Scientist: How does a small helical binder hold a surface that offers a shallow nonpolar patch, some exposed backbone and a rim of charges? That is the problem at this site on a glyoxalase from Pseudomonadota.

The target sequence is MTNPITEQLGDLVIGIDHIAIAVADVDASIAHYSCALGFTLLERSEVSGDHSGMVYAVLKSGSSTVVLVQGTSPESQVSKFIAAFGTGMHHIAFAVKDLDAALSIVKETGGSVDTPVIADNGIRQAFLQRDAASGVRIELIERAEVPFSEKNVEGLFRALEAKDLY

The starting minibinder, 80 residues long, is SDAEERERRRRRRVKRELDRKIEDLRREVDRLSDSVPEITKQNFRNYLRDIKRMAETANARQIERLIDLLEAVKKELEQQ

Structure prediction before any mutation:
């Protein structure tokens, strides 16, 4: 009897696609990253769920992408995150070769996936359950070299909102 | 149409405001102390250039959000 080939999530990870940081004042944080730290602002947009929303900003330096997020009201999932944990890292997004395979491996190894696959404009992504040990949520993302889609960002926001997750 | 003309007038108004604020901020960067590193001054200039470029393809509502970014730049300058 041959042993099956066992895959693990790490084997599908290409790298870090971005980190997302929950902040109290996104425009102040953009100015600091851009003017004091020298990042380039690529996009500033707002998305809305059924009950609330958030502003997000995409900044880049070299191969690094930072996404700053701020809730538009106390009911925003971002504002709930800040109320529970303070400002700081909300999630790390790992780029993967095959999202469906990566999610299957997560489930087979005892992990939990908190959202459906959100797909638009060649970008597919999902949030895993927040890791209690680190306090950080992992996102898995599969995409070509394309800009963020507002529909993808909105879809992830709405998926957390619907379950009252943050 | 009249609605399209009103939107073009609104956009022109907010674009003029944005351009004025950018020029004011550029002058403030030029007035920063010589003790402020040149790279920091250049970061401000680059950011203001990027905001101006974004405004060229933005509608009036988007330009208003860019003006909010300029207010944040003013506060960041005060930290220098």
């Amino acid at each position: 009897m041959t042993n099956p080939i066992t895959e693990q999530l790490g084997d599908l990870v290409i790298g870090i696609d971005h980190i997302a940081i929950a902040v109290a004042d996104v425009d102040a944080s953009i100015a600091h990253y851009s003017c004091a730290l020298g990042f380039t602002l690529l996009e500033r947009s707002e998305v809305s769920g059924d009950h609330s929303g958030m502003v997000y900003a995409v900044l880049k330096s070299g191969s690094s992408t930072v996404v700053l997020v701020q809730g538009t009201s106390p009911e925003s999932q971002v504002s709930k995150f800040i109320a529970a944990f303070g400002t700081g890292m909300h999630h790390i997004a790992f780029a993967v070769k095959d999202l469906d395979a990566a999610l299957s491996i997560v489930k087979e190894t005892g992990g939990s996936v908190d959202t459906p696959v959100i797909a638009d404009n060649g970008i597919r992504q999902a949030f895993l359950q927040r890791d209690a040990a680190s306090g950080v949520r992992i996102e898995l993302i599969e995409r070509a070299e394309v800009p963020f889609s507002e529909k993808n960002v909105e879809g992830l926001f709405r998926a957390l909102e619907a379950k009252d997750l943050y | 149409s009249d609605a399209e003309e009103r939107e073009r007038r609104r956009r022109r108004r907010v674009k003029r405001e944005l351009d004025r604020k950018i020029e004011d901020l550029r002058r403030e960067v030029d007035r920063l102390s010589d003790s402020v590193p040149e790279i920091t001054k250049q970061n401000f200039r680059n950011y203001l250039r990027d905001i101006k470029r974004m405004a060229e393809t933005a509608n009036a509502r988007q330009i208003e959000r860019l003006i909010d970014l300029l207010e944040a730049v003013k506060k960041e300058l005060e930290q220098q």

Colleague: All the structures and binding effects here are computer predictions, with nothing measured. The site is a target helix and a neighboring strand. From the binder's second helix, Asn43 hydrogen-bonds to the backbone of target Cys35, Phe44 touches that cysteine, and Tyr47 and Met54 reach target Leu41. The third helix brings Leu69, Ala72 and Glu76 against the target helix. Each trial is compared with the reference, the best design so far.

Scientist: What does p.Asn43Ile/p.Met54Leu do to the binder?

Colleague: It is predicted to bind far more weakly, with no reliable placement on the target. Isoleucine lacks the amide that Asn43 offers for hydrogen bonding at target Cys35, while leucine keeps position 54 nonpolar. That makes position 43 the likelier cause, though the pair cannot be separated here.

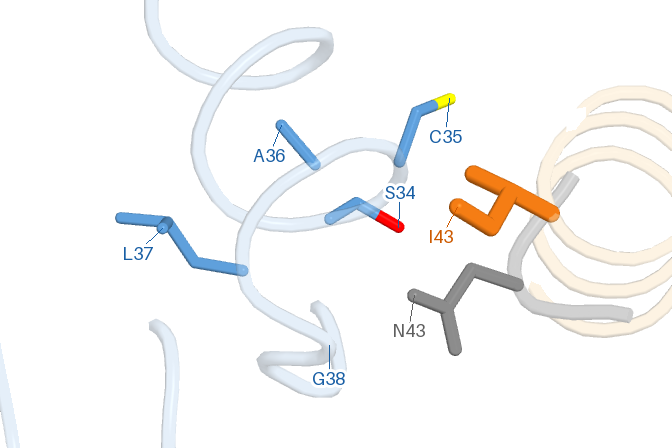
The binder's p.Asn43Ile beside target Ser34 to Gly38, with the old side chain gray, the new one orange and target residues blue. Dashes in these pictures mark polar contacts in a single prediction; the discussion ignores those that don't recur across predictions.

Scientist: And p.Ala72Leu/p.Glu76Asp?

Colleague: Predicted binding is essentially unchanged, so the reference stays. Leu72 meets target Asp27 as alanine does. The shorter Asp76 loses the hydrogen bond to target His32 and only grazes Ala31. Elsewhere, binder Asp50 and Arg53 gain hydrogen bonds to the backbone of target Leu41, and Met54 reaches target Glu43, so gains and losses may cancel.

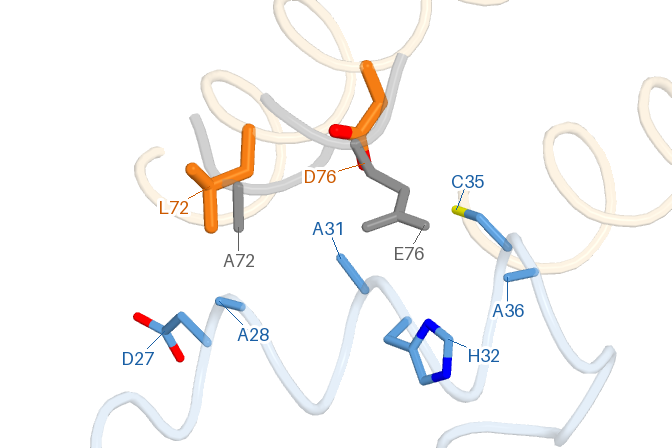
The binder's p.Ala72Leu/p.Glu76Asp with target Asp27, Ala31, His32 and their neighbors.

Scientist: How does p.Asn43Gly/p.Arg65Ala fare?

Colleague: The modelled interface deteriorates sharply, and no dependable pose emerges. Alanine would remove a possible repulsion between binder Arg65 and target Arg44. Glycine, however, leaves no side chain to contact target Cys35 and tends to loosen helices. Either substitution could contribute.

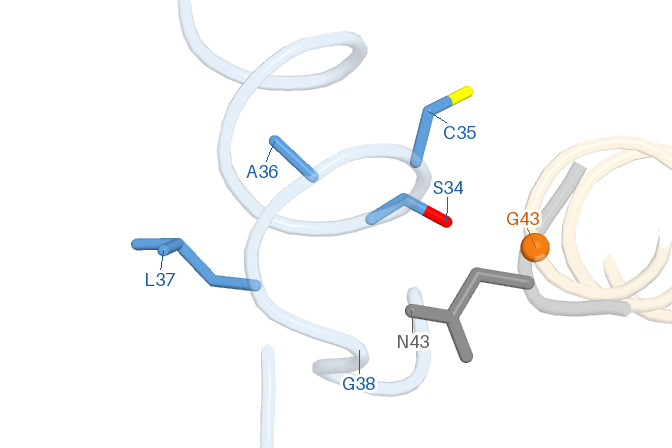
The binder's p.Asn43Gly next to target Cys35 and the residues around it.

Scientist: What about p.Tyr47Phe?

Colleague: This is expected to be a much stronger binder, and it becomes the reference. The ring keeps its contacts with target Ile30, Ser34, Cys35 and Leu41, giving up Ala31. Binder Arg61 gains a salt bridge to target Glu46, while Leu69 leaves target Arg44. Tyrosine's hydroxyl shows no hydrogen bond to the target, so removing it plausibly avoids burying an unpartnered polar group.

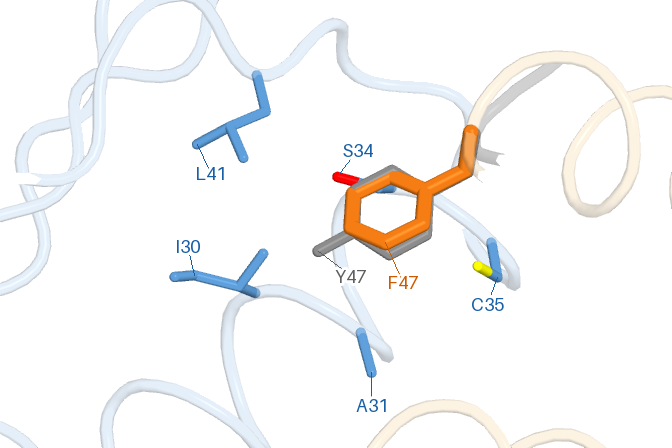
The binder's p.Tyr47Phe among target Ile30, Ala31, Ser34, Cys35 and Leu41.

Scientist: With Phe47 in place, what does p.Leu69His do?

Colleague: Predicted binding is greatly reduced. In the reference, Leu69 rests against target Asp27 and Ile30. With histidine the binder's position is uncertain, so I can only infer that a rigid ring fits that space poorly.

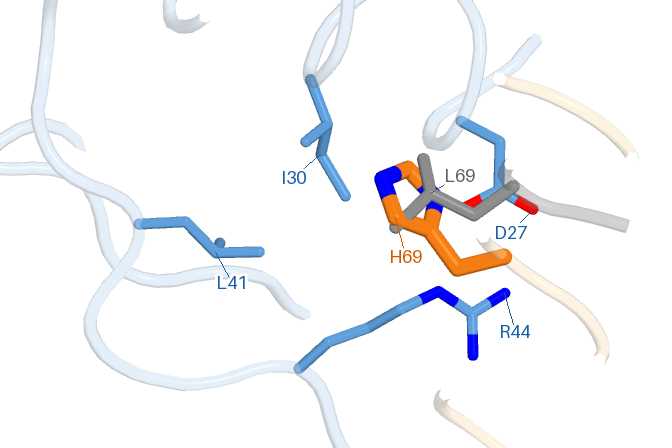
The binder's p.Leu69His near target Asp27, Ile30, Leu41 and Arg44.

Scientist: What happens with p.Asn43Met?

Colleague: It is predicted to diminish binding markedly. Methionine touches target Cys35, Ala36 and Gly38, but the backbone hydrogen bond is gone, and binder Glu76 loses contact with target Ala31. This substitution stands alone, and it suggests that wider nonpolar contact cannot replace asparagine's bond.

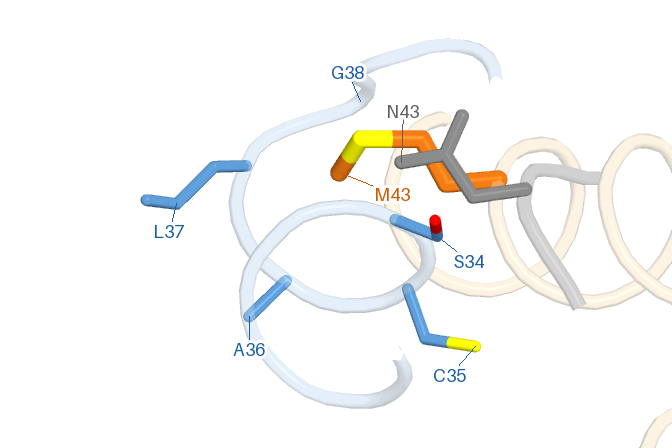
The binder's p.Asn43Met alongside target Cys35, Ala36 and Gly38.

Scientist: And p.Gln80Leu, at the binder's C-terminus?

Colleague: Predicted binding is about the same, and it is not carried forward. Neither side chain keeps a steady contact with the target. Binder Arg65 comes up against target Arg44, a like-charged neighbor, with no evident net effect.

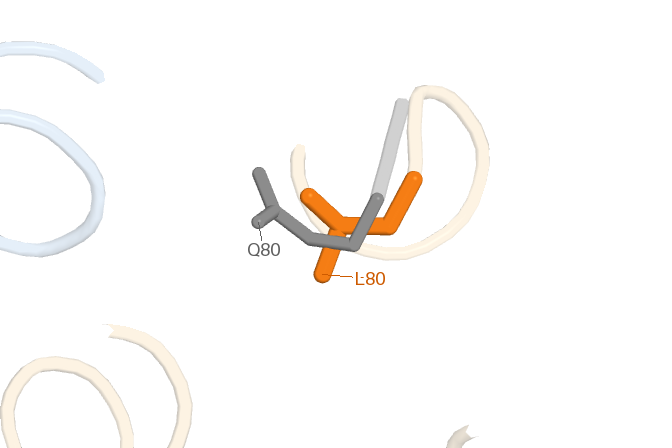
The binder's p.Gln80Leu, with no target residue close enough to be drawn.

Scientist: What is the result of p.Leu69Tyr/p.Ala72Leu?

Colleague: It is expected to be a far weaker binder, lacking any trustworthy pose. Both substitutions add bulk beside target Asp27. Leu72 is tolerated in its earlier pairing, so I suspect the tyrosine, although the two could crowd the site together.

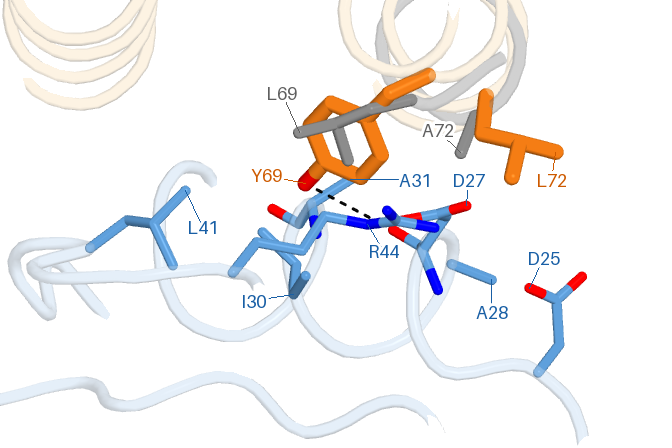
The binder's p.Leu69Tyr/p.Ala72Leu with nearby target residues, including Asp27, Ile30 and Arg44.

Scientist: How about p.Leu69Phe?

Colleague: The modelled interface deteriorates severely, and the binder cannot be placed with confidence. Phenylalanine is nonpolar like leucine, so polarity alone cannot explain the results for rings here. Their size and shape probably suit the gap by target Asp27 and Ile30 poorly.

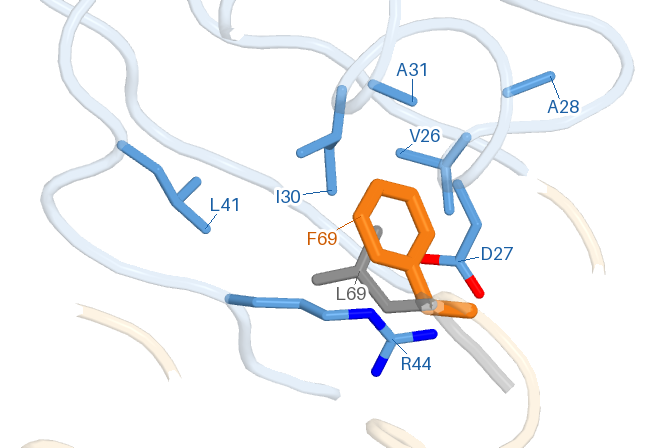
The binder's p.Leu69Phe, laid onto the earlier design's pose, near target Asp27, Ile30 and Arg44.

Scientist: What does p.Asn43Asp/p.Val73Ile give?

Colleague: Predicted binding is reduced by a wide margin, with no settled arrangement. Both original residues touch target Cys35. Aspartate has asparagine's shape, but is charged and cannot donate a hydrogen bond to a backbone carbonyl. Isoleucine adds bulk beside the same cysteine, so either may be responsible.

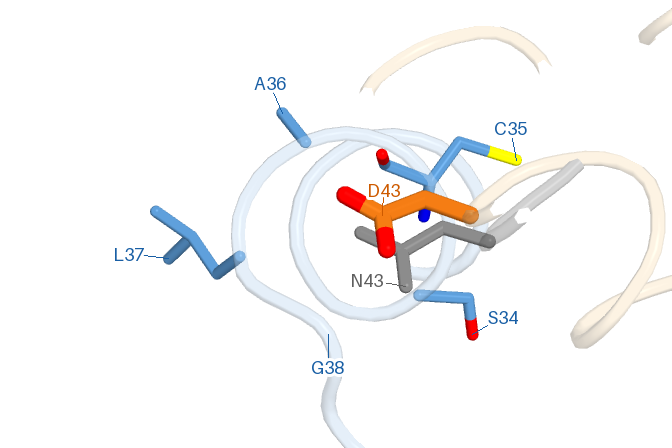
The binder's p.Asn43Asp facing target Ser34 through Gly38.

Scientist: And p.Asn43Lys?

Colleague: That variant is predicted to bind much more weakly. Lysine touches target Cys35 and Gly38, and hydrogen-bonds to the backbone of Ala36 instead of Cys35. Apparently not just any backbone bond will do, and asparagine's short reach and neutral amide may both matter.

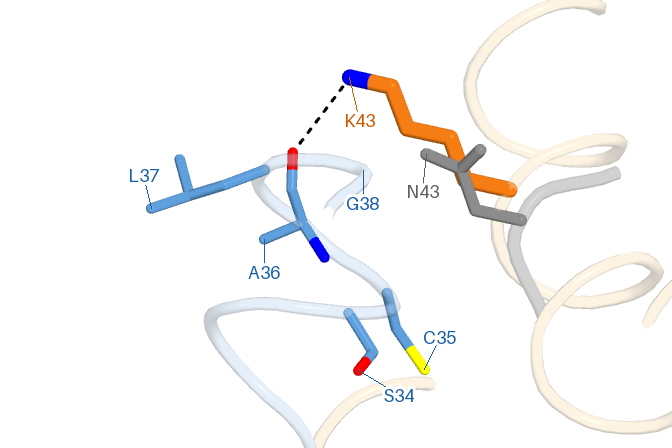
The binder's p.Asn43Lys by target Cys35, Ala36 and Gly38.

Scientist: Where does p.Glu76Met lead?

Colleague: The modelled interface improves, making this the reference. Methionine keeps the contacts with target Ala31 and His32 without glutamate's hydrogen bond. Binder Val73 gains target Ala31, while Phe47 loses target Ile30 and Leu41. A long, uncharged side chain probably covers this largely nonpolar helix face at less cost than a carboxylate, which must shed water.

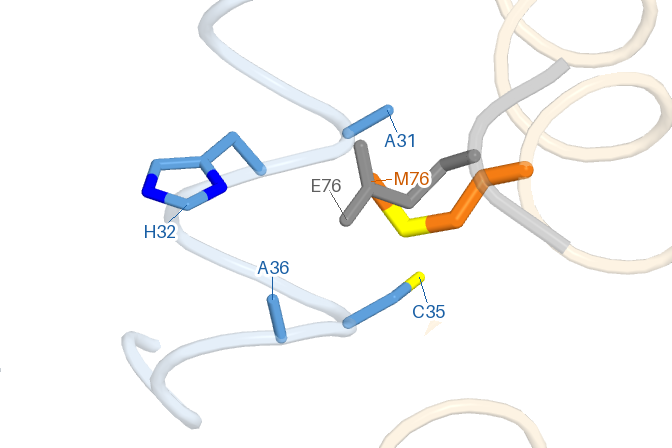
The binder's p.Glu76Met with target Ala31, His32, Cys35 and Ala36.

Scientist: What comes of p.Thr40Val/p.Leu69Arg?

Colleague: The pair is predicted to diminish binding heavily, leaving the pose unresolved. Binder Thr40 only brushes target Cys35 in the reference. Arginine at 69 could in principle pair with target Asp27, but it is bulky and would bring positive charge near target Arg44. That is a plausible cause, though the valine is not excluded.

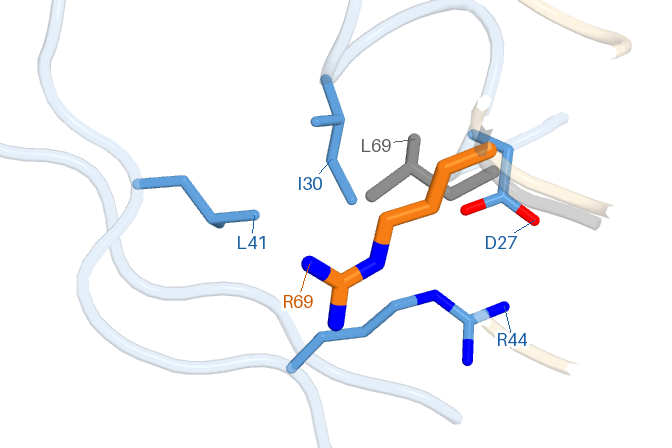
The binder's p.Leu69Arg amid target Asp27, Ile30, Leu41 and Arg44.

Scientist: And p.Met54Leu/p.Leu69Ser?

Colleague: The design is predicted to bind more tightly, and both substitutions enter the reference. Leu54 keeps methionine's contacts with target Leu41 and Glu43. Ser69 exchanges leucine's packing for hydrogen bonds to target Asp27 and Arg44, as a small hydroxyl that both donates and accepts can do. Binder Asp50 and Arg53 bond to the backbone of target Leu41, while Met76 loses target His32. Neither substitution is tested alone, so the credit belongs to the pair.

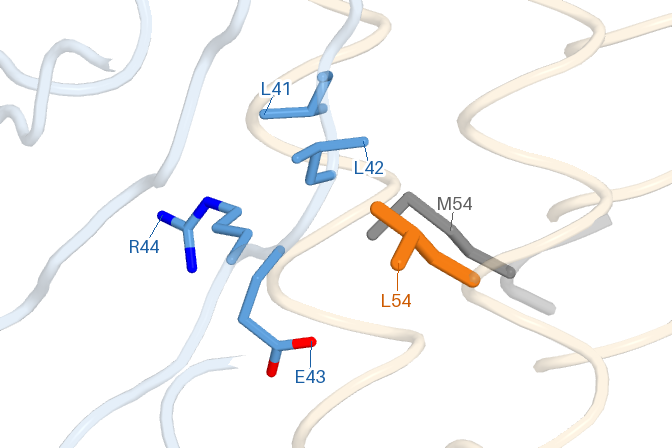
The binder's p.Met54Leu along target Leu41, Leu42, Glu43 and Arg44.

Scientist: What is the effect of p.Arg61Leu?

Colleague: Predicted binding is practically unchanged, and Arg61 is retained. The salt bridge to target Glu46 disappears, and leucine finds no lasting contact. The bridge seems to add little, perhaps because water competes for both charges.

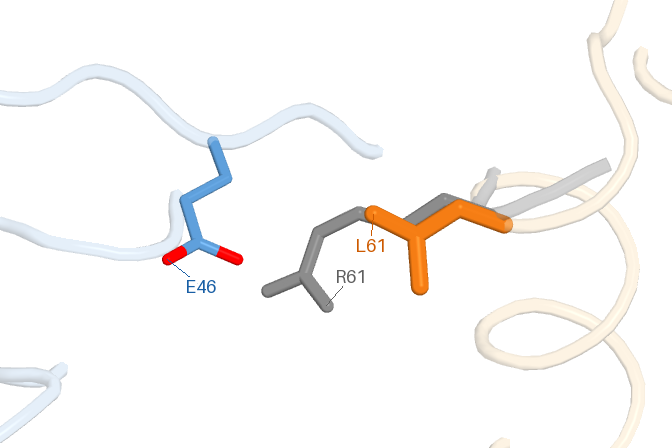
The binder's p.Arg61Leu and target Glu46.

Scientist: And p.Ala72Lys?

Colleague: Predicted binding stays about level, so Ala72 remains. Lysine forms a salt bridge with target Asp25 and touches Asp27 and Ala28, but binder Ser69 loses its hydrogen bond to target Arg44. One polar interaction may simply offset the other.

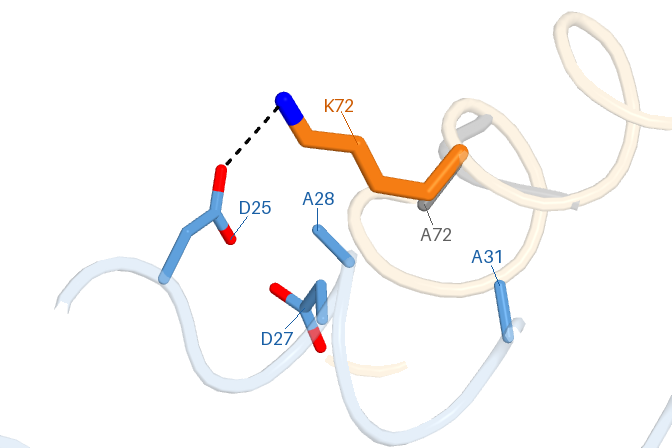
The binder's p.Ala72Lys near target Asp25, Asp27, Ala28 and Ala31.

Scientist: Which design comes out best overall?

Colleague: The one carrying p.Tyr47Phe/p.Met54Leu/p.Leu69Ser/p.Glu76Met. It is predicted to bind far more tightly than the starting design, and its interface is modelled with confidence.

Its sequence is SDAEERERRRRRRVKRELDRKIEDLRREVDRLSDSVPEITKQNFRNFLRDIKRLAETANARQIERLIDSLEAVKKMLEQQ

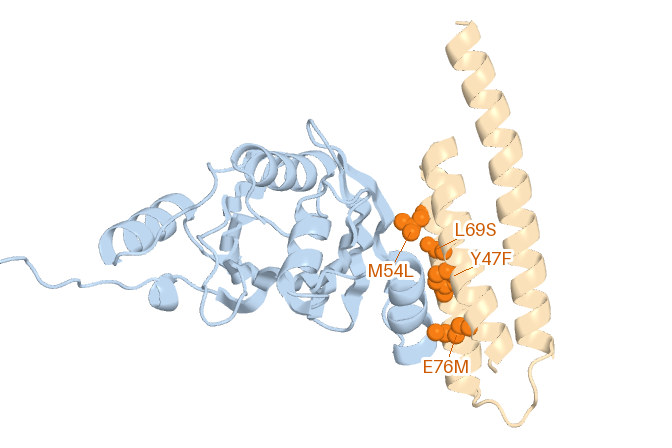
The whole final complex, with the target pale blue, the binder pale orange and side chains that differ from the start as orange spheres.

Scientist: So what does this target want from a binder?

Colleague: The predictions favor a nonpolar cluster on the target helix, with precisely placed hydrogen bonds around it. Binder Phe44, Phe47, Val73 and Met76 surround target Cys35, with phenylalanine preferred to tyrosine at 47 and methionine to glutamate at 76. Position 43 favors asparagine, bonded to that cysteine's backbone. Along the target strand, binder Leu54 covers Leu41 while Asp50 and Arg53 bond to its backbone. At binder position 69, a small serine links target Asp27 and Arg44, at least in company with Leu54.

The predictions argue against replacing binder Asn43 or putting a ring, and probably an arginine, at 69. Binder positions 61, 72 and 80 tolerate the substitutions tried, and salt bridges at the rim bring no clear predicted gain.